The starting design is a nanobody (VHH) directed at a DUF1499 domain-containing protein from Gemmatimonadota.

Target sequence: MVARGFWEALTQNSAQTQENAEDPRLRGRTYVVPFARVWDEIVSMIESHQRWRLIRADEATGLIHAEATARVFRFVDDLRVKVKLDSNALTRVDMWSASRARRGDLGSNARRIARFCRELDRRLGIQS

Starting nanobody: QVQLQESGGGLVQAGGSLRLSCAASGNIFSIYLTGWYRQAPGKEREFVAGIYRDGSTFYADSVKGRFTISRDNAKNTVYLQMNSLKPEDTAVYYCAVIQNVRATNTPEYDYWGQGTQVTVSS

The predicted pose of the binder on its target:
Amino acid sequence: MVARGFWEALTQNSAQTQENAEDPRLRGRTYVVPFARVWDEIVSMIESHQRWRLIRADEATGLIHAEATARVFRFVDDLRVKVKLDSNALTRVDMWSASRARRGDLGSNARRIARFCRELDRRLGIQS
Amino acid sequence: QVQLQESGGGLVQAGGSLRLSCAASGNIFSIYLTGWYRQAPGKEREFVAGIYRDGSTFYADSVKGRFTISRDNAKNTVYLQMNSLKPEDTAVYYCAVIQNVRATNTPEYDYWGQGTQVTVSS
């Protein structure tokens, strides 16, 4: 039986994080770092990225929306980030990344999430 | 290498106030997060309030507006001011610390105090 995640990566045009995701790259992050620090780093990462454009950042709801332009053919994808305090009041980061094209993304949205999370770890001083 | 000592617990009537203290000694400069937890009989330990090294604070929904966490760096002591106390606040209150910034799905506090009993009578 081929794992569901493999075939979804070949045919789906989106990826999202969940704590219990089978793919470790898609489990999101919980940080022992203040909400404001994590929020500011995420906004800074998006604003500093050459191919991304910040559409909306609403700190009160913890929601961020950005557009990402692919390196080839300039396809535009959506990136959505949610930053919230969990039940232990630690900073939880979840993400959703989706292609606007109507065909499969060849795993690019999952890879974008994974790269984003690794870079966020690095900016917060966490070895990953 | 960090020792924590809670104090300030006791018996108080509903609507009353108490201030808990968590005095830290040892390798205190590595402390990044100090938190208060509580455990009532027959229940799981639950988060109450926390304060980061940079002074930012956060609270459980059940205590927001009633409890205030603060720190006195000269005394290496973290305080929990508990106002408008309710019988459901009755528990043993523990302070705990995390050293070092980290990402984890299951954070483990590095050191815990012994706990102090808070009892709120109706």
């Amino acid at each position: 039986m081929v794992a569901r995640g493999f075939w979804e990566a070949l045919t789906q045009n989106s990826a999202q994080t969940q704590e219990n995701a089978e793919d470790p790259r898609l489990r999101g992050r919980t940080y022992v770092v203040p909400f404001a620090r994590v929020w500011d780093e995420i906004v800074s990462m998006i604003e500093s990225h050459q191919r991304w454009r910040l559409i909306r950042a609403d700190e009160a709801t913890g929601l961020i929306h950005a557009e990402a332009t692919a390196r080839v053919f300039r396809f535009v994808d959506d990136l959505r980030v949610k930053v919230k305090l969990d039940s232990n009041a630690l900073t939880r980061v979840d993400m959703w990344s989706a292609s606007r094209a109507r065909r499969g993304d060849l795993g690019s949205n999952a890879r974008r999430i994974a790269r984003f999370c690794r870079e966020l770890d690095r900016r917060l001083g966490i070895q990953s | 290498q960090v020792q924590l000592q809670e104090s300030g617990g006791g018996l108080v009537q509903a609507g009353g106030s108490l201030r808990l203290s968590c005095a830290a000694s040892g390798n205190i400069f590595s402390i990044y997060l100090t938190g208060w937890y509580r455990q009532a009989p027959g229940k799981e330990r639950e988060f109450v309030a926390g304060i980061y090294r940079d002074g930012s604070t956060f609270y459980a929904d059940s205590v927001k507006g009633r409890f205030t966490i603060s720190r006195d760096n000269a005394k290496n002591t973290v305080y929990l001011q508990m106002n408008s106390l309710k019988p459901e606040d009755t528990a043993v209150y523990y302070c705990a610390v995390i050293q070092n910034v980290r990402a984890t799905n299951t954070p483990e506090y590095d050191y815990w105090g012994q706990g102090t009993q808070v009892t709120v009578s109706s």

All structures and binding effects described here come from computation, not experiment. Residues are numbered sequentially along each chain, not by an antibody scheme.

The nanobody sits around the target segment from Thr30 to Pro34, where a strand runs into a loop. In CDR3, Arg102 and Thr104 form backbone-to-backbone hydrogen bonds with target Val32 and Thr30, respectively, and Ala103 lies against target Tyr31 and Ile126. Binder Tyr32, Leu33, Tyr52 and Ile98 gather around target Val32, while binder Phe47, Phe58 and Pro107 cover a second target segment, Leu85 to Leu90. This design is the initial baseline, and each variant is built on and compared with the baseline of the moment.

The first variant combines Y52N in CDR2 with R102N and A103V in CDR3, and its predicted effect is strongly negative. In the baseline, binder Tyr52 rests on target Val32, Val33 and Pro34 and hydrogen-bonds to the Val33 backbone. Asparagine offers much less nonpolar surface, but the variant cannot be placed reliably on the target, and the loss cannot be assigned to any one substitution.

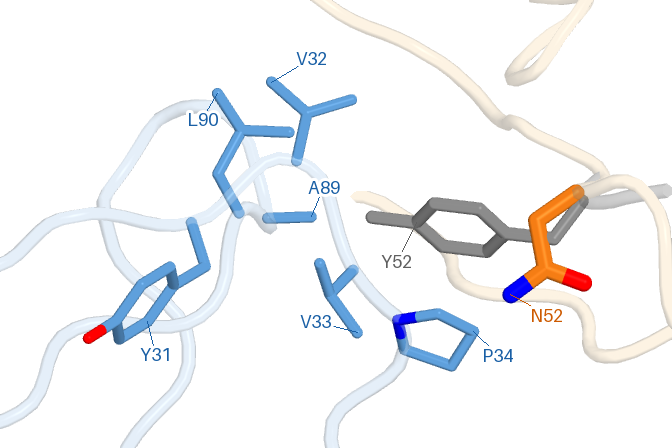
Y52N laid onto the baseline pose near target Val32, Val33 and Pro34, with the old side chain gray, the new one orange and target residues blue. These views use one predicted model apiece and draw its polar contacts as dashes; the text follows the consensus of the predictions, so the two can differ.

With T104V in CDR3, computed binding goes down. Binder Thr104 bonds to target Thr30 through its backbone, which valine could also do, yet no dependable pose emerges. The substitution replaces a hydroxyl with a methyl group, so the hydroxyl may help shape the loop, although the contacts do not show this.

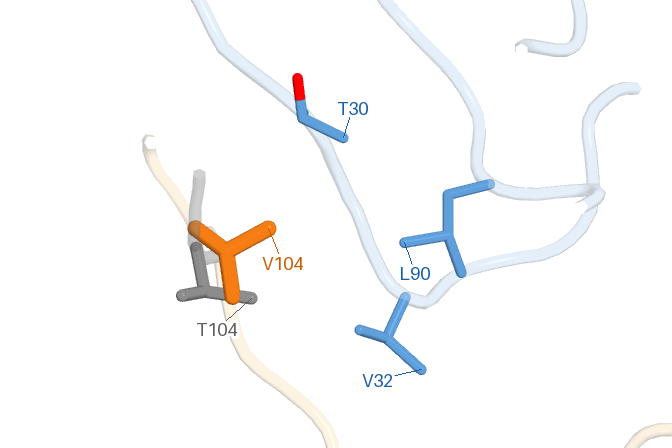
T104V beside target Thr30, Val32 and Leu90.

Y52I alone is predicted to be very harmful. The binding position becomes uncertain once binder Tyr52 no longer spans target Val32 to Pro34. Since isoleucine is also hydrophobic, the site probably needs something more specific, such as the flat ring, the hydrogen-bonding hydroxyl, or both.

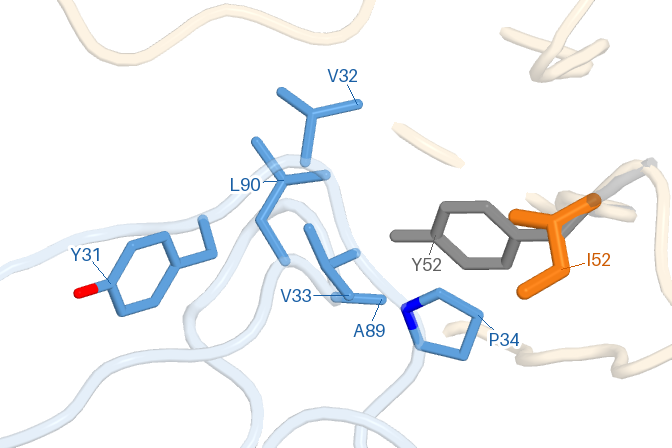
Y52I laid onto the baseline pose, with target Tyr31 to Pro34, Ala89 and Leu90.

S56G in CDR2 comes out far behind in the prediction. Binder Ser56 touches target Pro34, whereas the glycine variant has no well-defined placement. Removing the side chain may both give up that contact and make the loop too flexible.

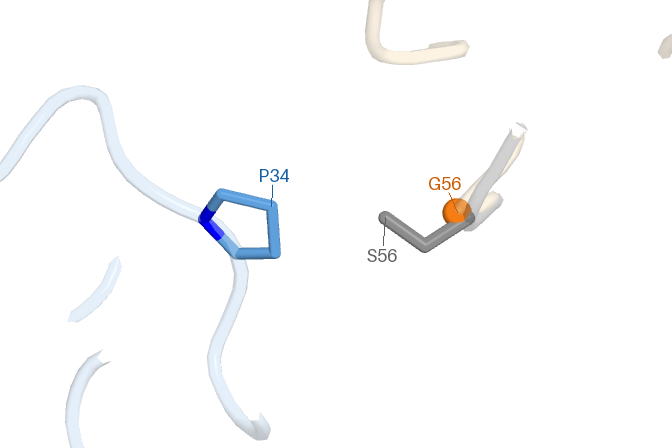
S56G superimposed on the baseline pose next to target Pro34.

Y32L, Y52N and I98F, one in each CDR, together send computed binding sharply down. All three original residues contact target Val32, and the model gives no trustworthy picture of their replacements. Losing binder Tyr52 could be enough, judging by Y52I, so the other two substitutions remain unassessed.

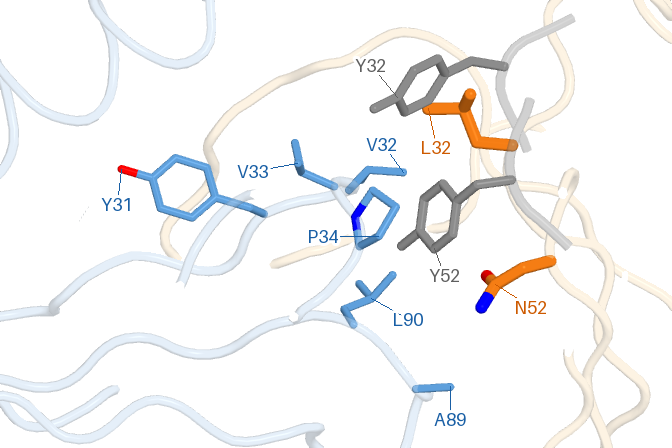
Y52N and Y32L around target Tyr31 to Pro34.

For Y52M with R102K and A103L, the predicted effect is strongly negative. Lysine keeps the charge of binder Arg102, and leucine adds bulk where Ala103 meets target Tyr31 and Ile126, but methionine has neither the ring nor the hydroxyl of binder Tyr52. That is a plausible cause, though the complex is too uncertain to confirm it.

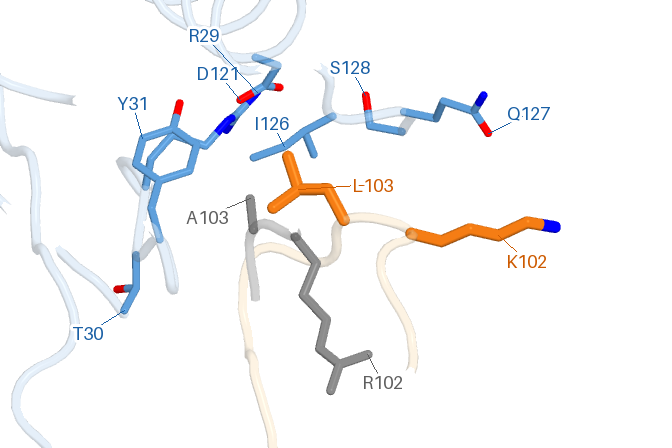
A103L and R102K near target Thr30, Tyr31, Asp121 and Ile126.

A variant carrying Y32W, R102T and P107A falls behind the baseline in the prediction. It enlarges one binder side chain on target Val32, shortens another, and removes the rigid proline that rests on target Leu90. Crowding or a looser CDR3 could be responsible, but there is no reliable pose to decide between them.

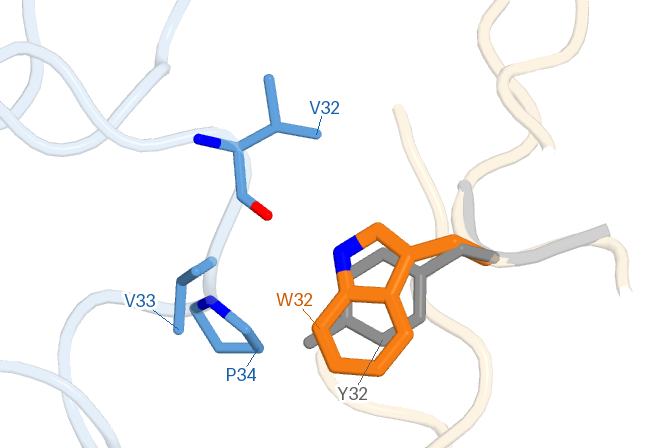
Y32W laid onto the baseline pose beside target Val32, Val33 and Pro34.

Pairing Y32Q with S56Y is predicted to be helpful. Binder Gln32 only grazes target Val32, where tyrosine made fuller contact, but Tyr56 keeps the contact with target Pro34 and extends to Leu85, both nonpolar partners suited to a ring. Elsewhere, binder Phe47 reaches target Ser87, and binder Tyr52 and Tyr109 gain hydrogen bonds to the backbones of target Ala89 and Asn88, respectively. This suggests a closer fit along the second target segment, though neither substitution can be credited alone. Both enter the baseline.

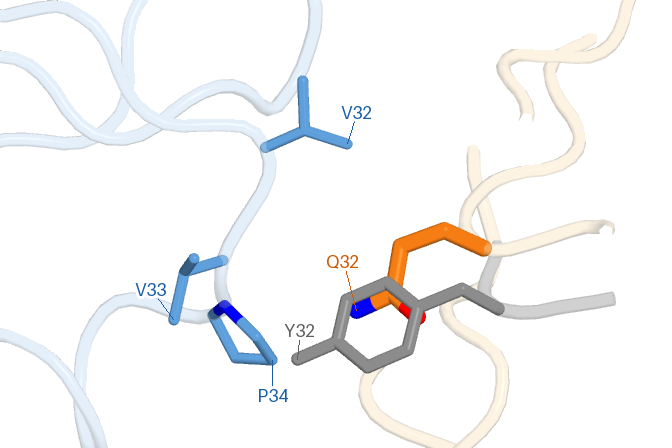
Y32Q next to target Val32, Val33 and Pro34.

With A103Y in CDR3, computed binding goes up substantially. Alanine touches only target Tyr31 and Ile126, while tyrosine retains both and also reaches Arg29 on the strand and Asp121 on a helix. A large ring with a polar tip seems well matched to this mix of nonpolar and charged residues. Binder Gln32 also gains a hydrogen bond to the target Val32 backbone, while binder Pro107 eases away from target Leu90. Tyr103 is carried forward.

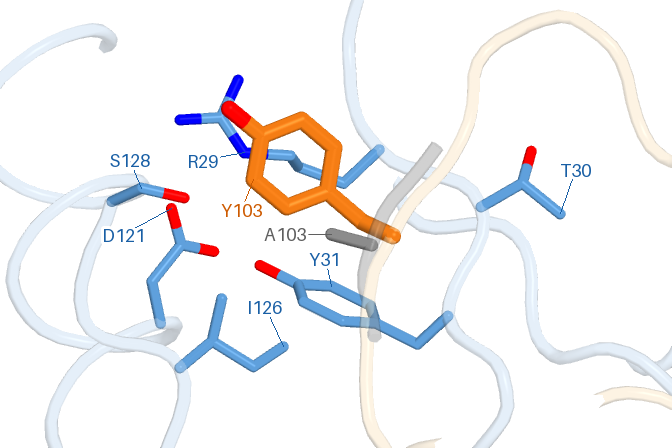
A103Y among target Arg29, Tyr31, Asp121 and Ile126.

Q32E together with Y103E has a negative predicted effect. Binder Glu32 still touches target Val32 but loses the hydrogen bond, perhaps because a carboxylate cannot donate one as an amide can. Binder Glu103 lies along target Arg29 to Tyr31 and bonds to the Thr30 backbone, but gives up Asp121 and Ile126. Any attraction to the target arginine appears insufficient to offset these losses.

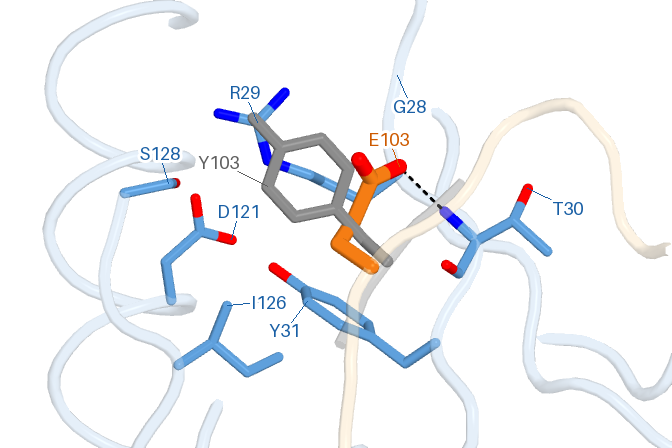
Y103E with target Arg29 to Tyr31, Asp121 and Ile126.

The combination of Y103Q and T104N comes out far behind in the prediction. It removes the binder ring lying against target Tyr31 and Ile126 and alters the neighbor that pairs with target Thr30. Either change might unsettle CDR3, and the variant finds no convincing position on the target.

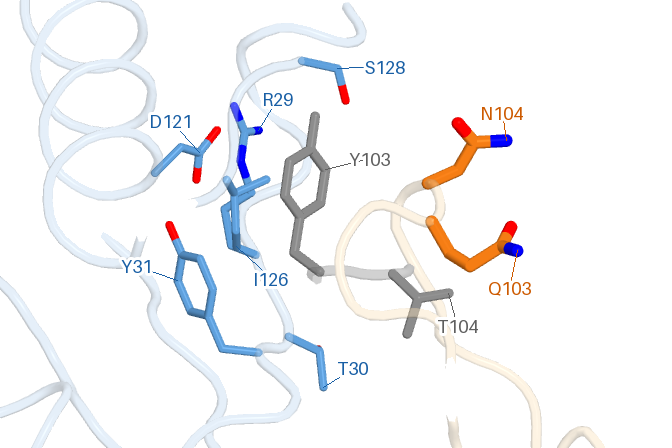
Y103Q and T104N laid onto the baseline pose near target Arg29 to Tyr31 and Ile126.

On its own, T104W is predicted to be very harmful. The backbone pairing with target Thr30 disappears, and binder Trp104 instead leans on target Arg29 and bonds through its backbone to target Arg92. Binder Pro107 regains contact with target Leu90. The bulky indole probably pulls CDR3 out of register with the strand, at a cost the new contacts do not repay.

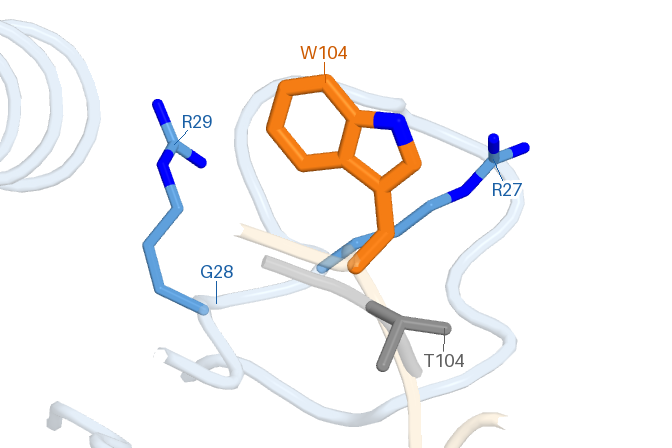
T104W near target Arg27, Gly28 and Arg29, with the baseline binder laid onto the new pose.

Computed binding drops steeply when T104H is combined with P107Y. In the baseline, binder Thr104 holds target Thr30, and binder Pro107 only brushes target Thr30, Asp86, Asn88 and Leu90. Two larger rings may not fit here without distorting the loop, although the new contacts cannot be determined with confidence.

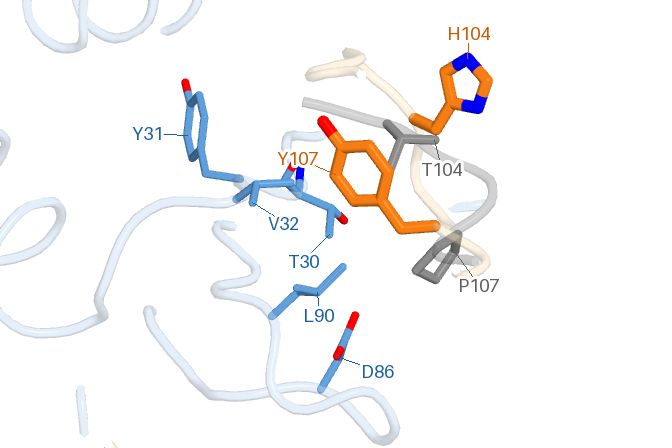
P107Y and T104H beside target Thr30, Asp86 and Leu90.

The CDR3 pair R102A and Y109Q has a large negative effect in the prediction. Binder Arg102 and Tyr109 hydrogen-bond to the backbones of target Val32 and Asn88, respectively, so the variant alters a link to each target segment. Alanine could in principle keep the Arg102 bond, which uses only backbone atoms, but the pose is uncertain and the cause unresolved.

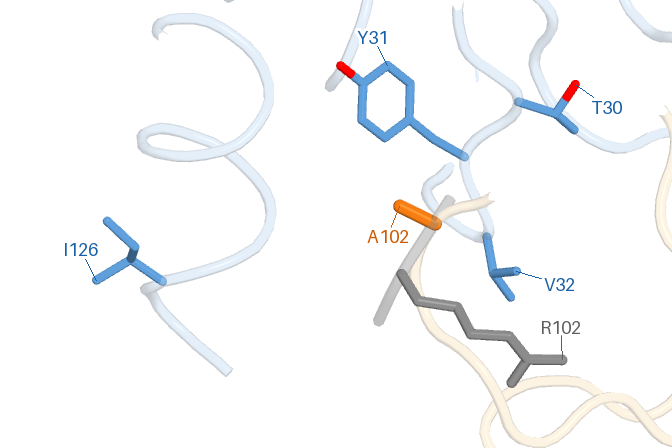
R102A near target Thr30, Tyr31, Val32 and Ile126.

With Q32I, F58Y and Y103A, the design lands far behind the baseline in the prediction. Binder Ile32 stays against target Val32 without the hydrogen bond, and binder Tyr58 meets target Leu85 and Ala89 just as phenylalanine does. Binder Ala103 no longer reaches target Arg29 or Asp121, although binder Pro107 returns to target Leu90. Because Y103A reverses a large predicted gain already seen in isolation, it probably explains much of the decline.

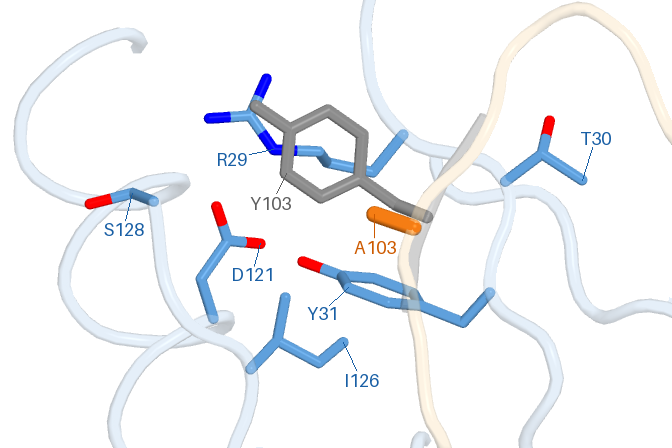
Y103A among target Arg29, Tyr31, Asp121 and Ile126.

Y52H, N105D and P107H are jointly predicted to be very harmful. Binder His52 keeps target Val33 and Pro34 but loses the contact with Val32 and the hydrogen bonds to the Val33 and Ala89 backbones. Binder Gln32 also lets go of target Val32, and Asp105 makes no lasting contact where asparagine made faint ones. Binder His107 does hydrogen-bond to target Glu19 and Asp86 and touch Thr30, but these additions apparently cannot replace the hold around target Val32.

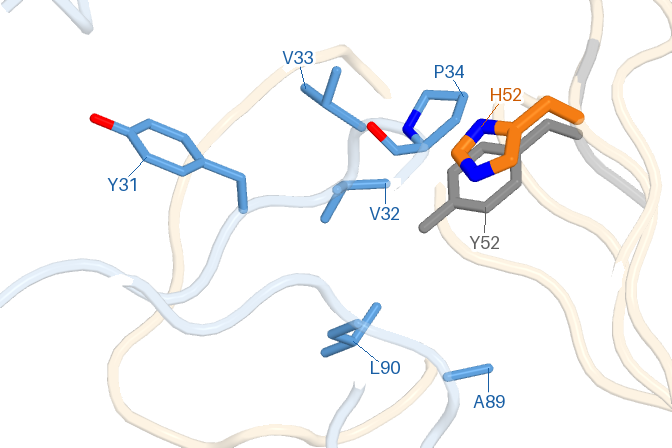
Y52H with target Tyr31 to Pro34, Ala89 and Leu90.

A variant with Y56Q, N100G and V101L comes out ahead in the prediction. Binder Gln56 preserves the contact with target Pro34, which binder Phe58 now shares, so a ring at position 56 seems dispensable. Binder Gly100, like the asparagine before it, hardly meets target Val32, while the longer Leu101 adds target Gly125 to the existing contact with Ile126. Better coverage of that loop or a more accommodating CDR3 backbone could contribute, but the effects are not separated. All three substitutions are kept.

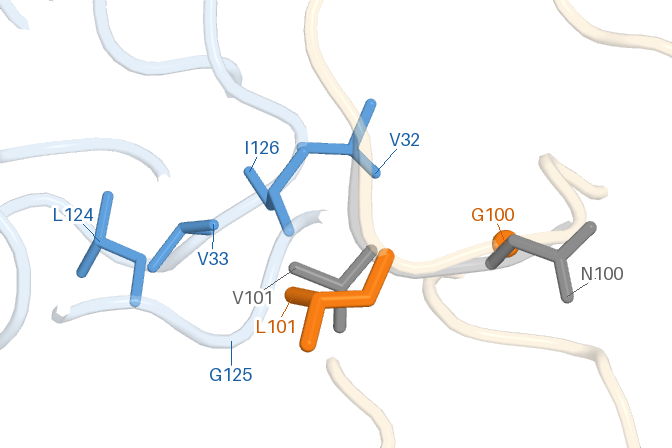
V101L and N100G near target Val32, Gly125 and Ile126.

This variant is the best design overall. It differs from the start by Y32Q, S56Q, N100G, V101L and A103Y, has a confidently modelled interface, and is far ahead of the starting nanobody in predicted binding.

Final nanobody: QVQLQESGGGLVQAGGSLRLSCAASGNIFSIQLTGWYRQAPGKEREFVAGIYRDGQTFYADSVKGRFTISRDNAKNTVYLQMNSLKPEDTAVYYCAVIQGLRYTNTPEYDYWGQGTQVTVSS

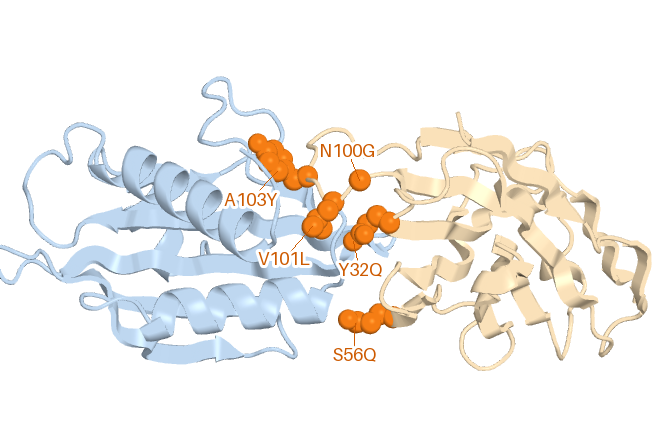
The final complex, with the target pale blue, the binder pale orange and side chains that differ from the start as orange spheres.

For this target, the predictions favor a binder that pairs its CDR3 backbone with the target's and flanks that pairing with aromatic side chains. Binder Arg102 and Thr104 supply the bonds to target Val32 and Thr30. Between them, tyrosine at position 103 gives the clearest single gain, spanning target Arg29, Tyr31, Asp121 and Ile126. Tyrosine is also favored at binder position 52, where it covers target Val32 to Pro34 and, in the final model, bonds to the Ala89 backbone.

The supporting preferences are less certain because they come from combined substitutions. They point to a hydrogen-bonding glutamine at binder position 32, a side chain at 56 that reaches target Pro34, and leucine at 101 against target Gly125 and Ile126. The second target segment is held by the nonpolar rings of binder Phe47 and Phe58, by binder Ile98 on target Leu90, and by hydrogen bonds from binder Tyr37 and Tyr109 to target Asn88. The predictions disfavor replacing binder Tyr52 or Thr104, shrinking Tyr103, placing glycine at 56, and trading the central hydrogen bonds for new contacts at the edge of the site.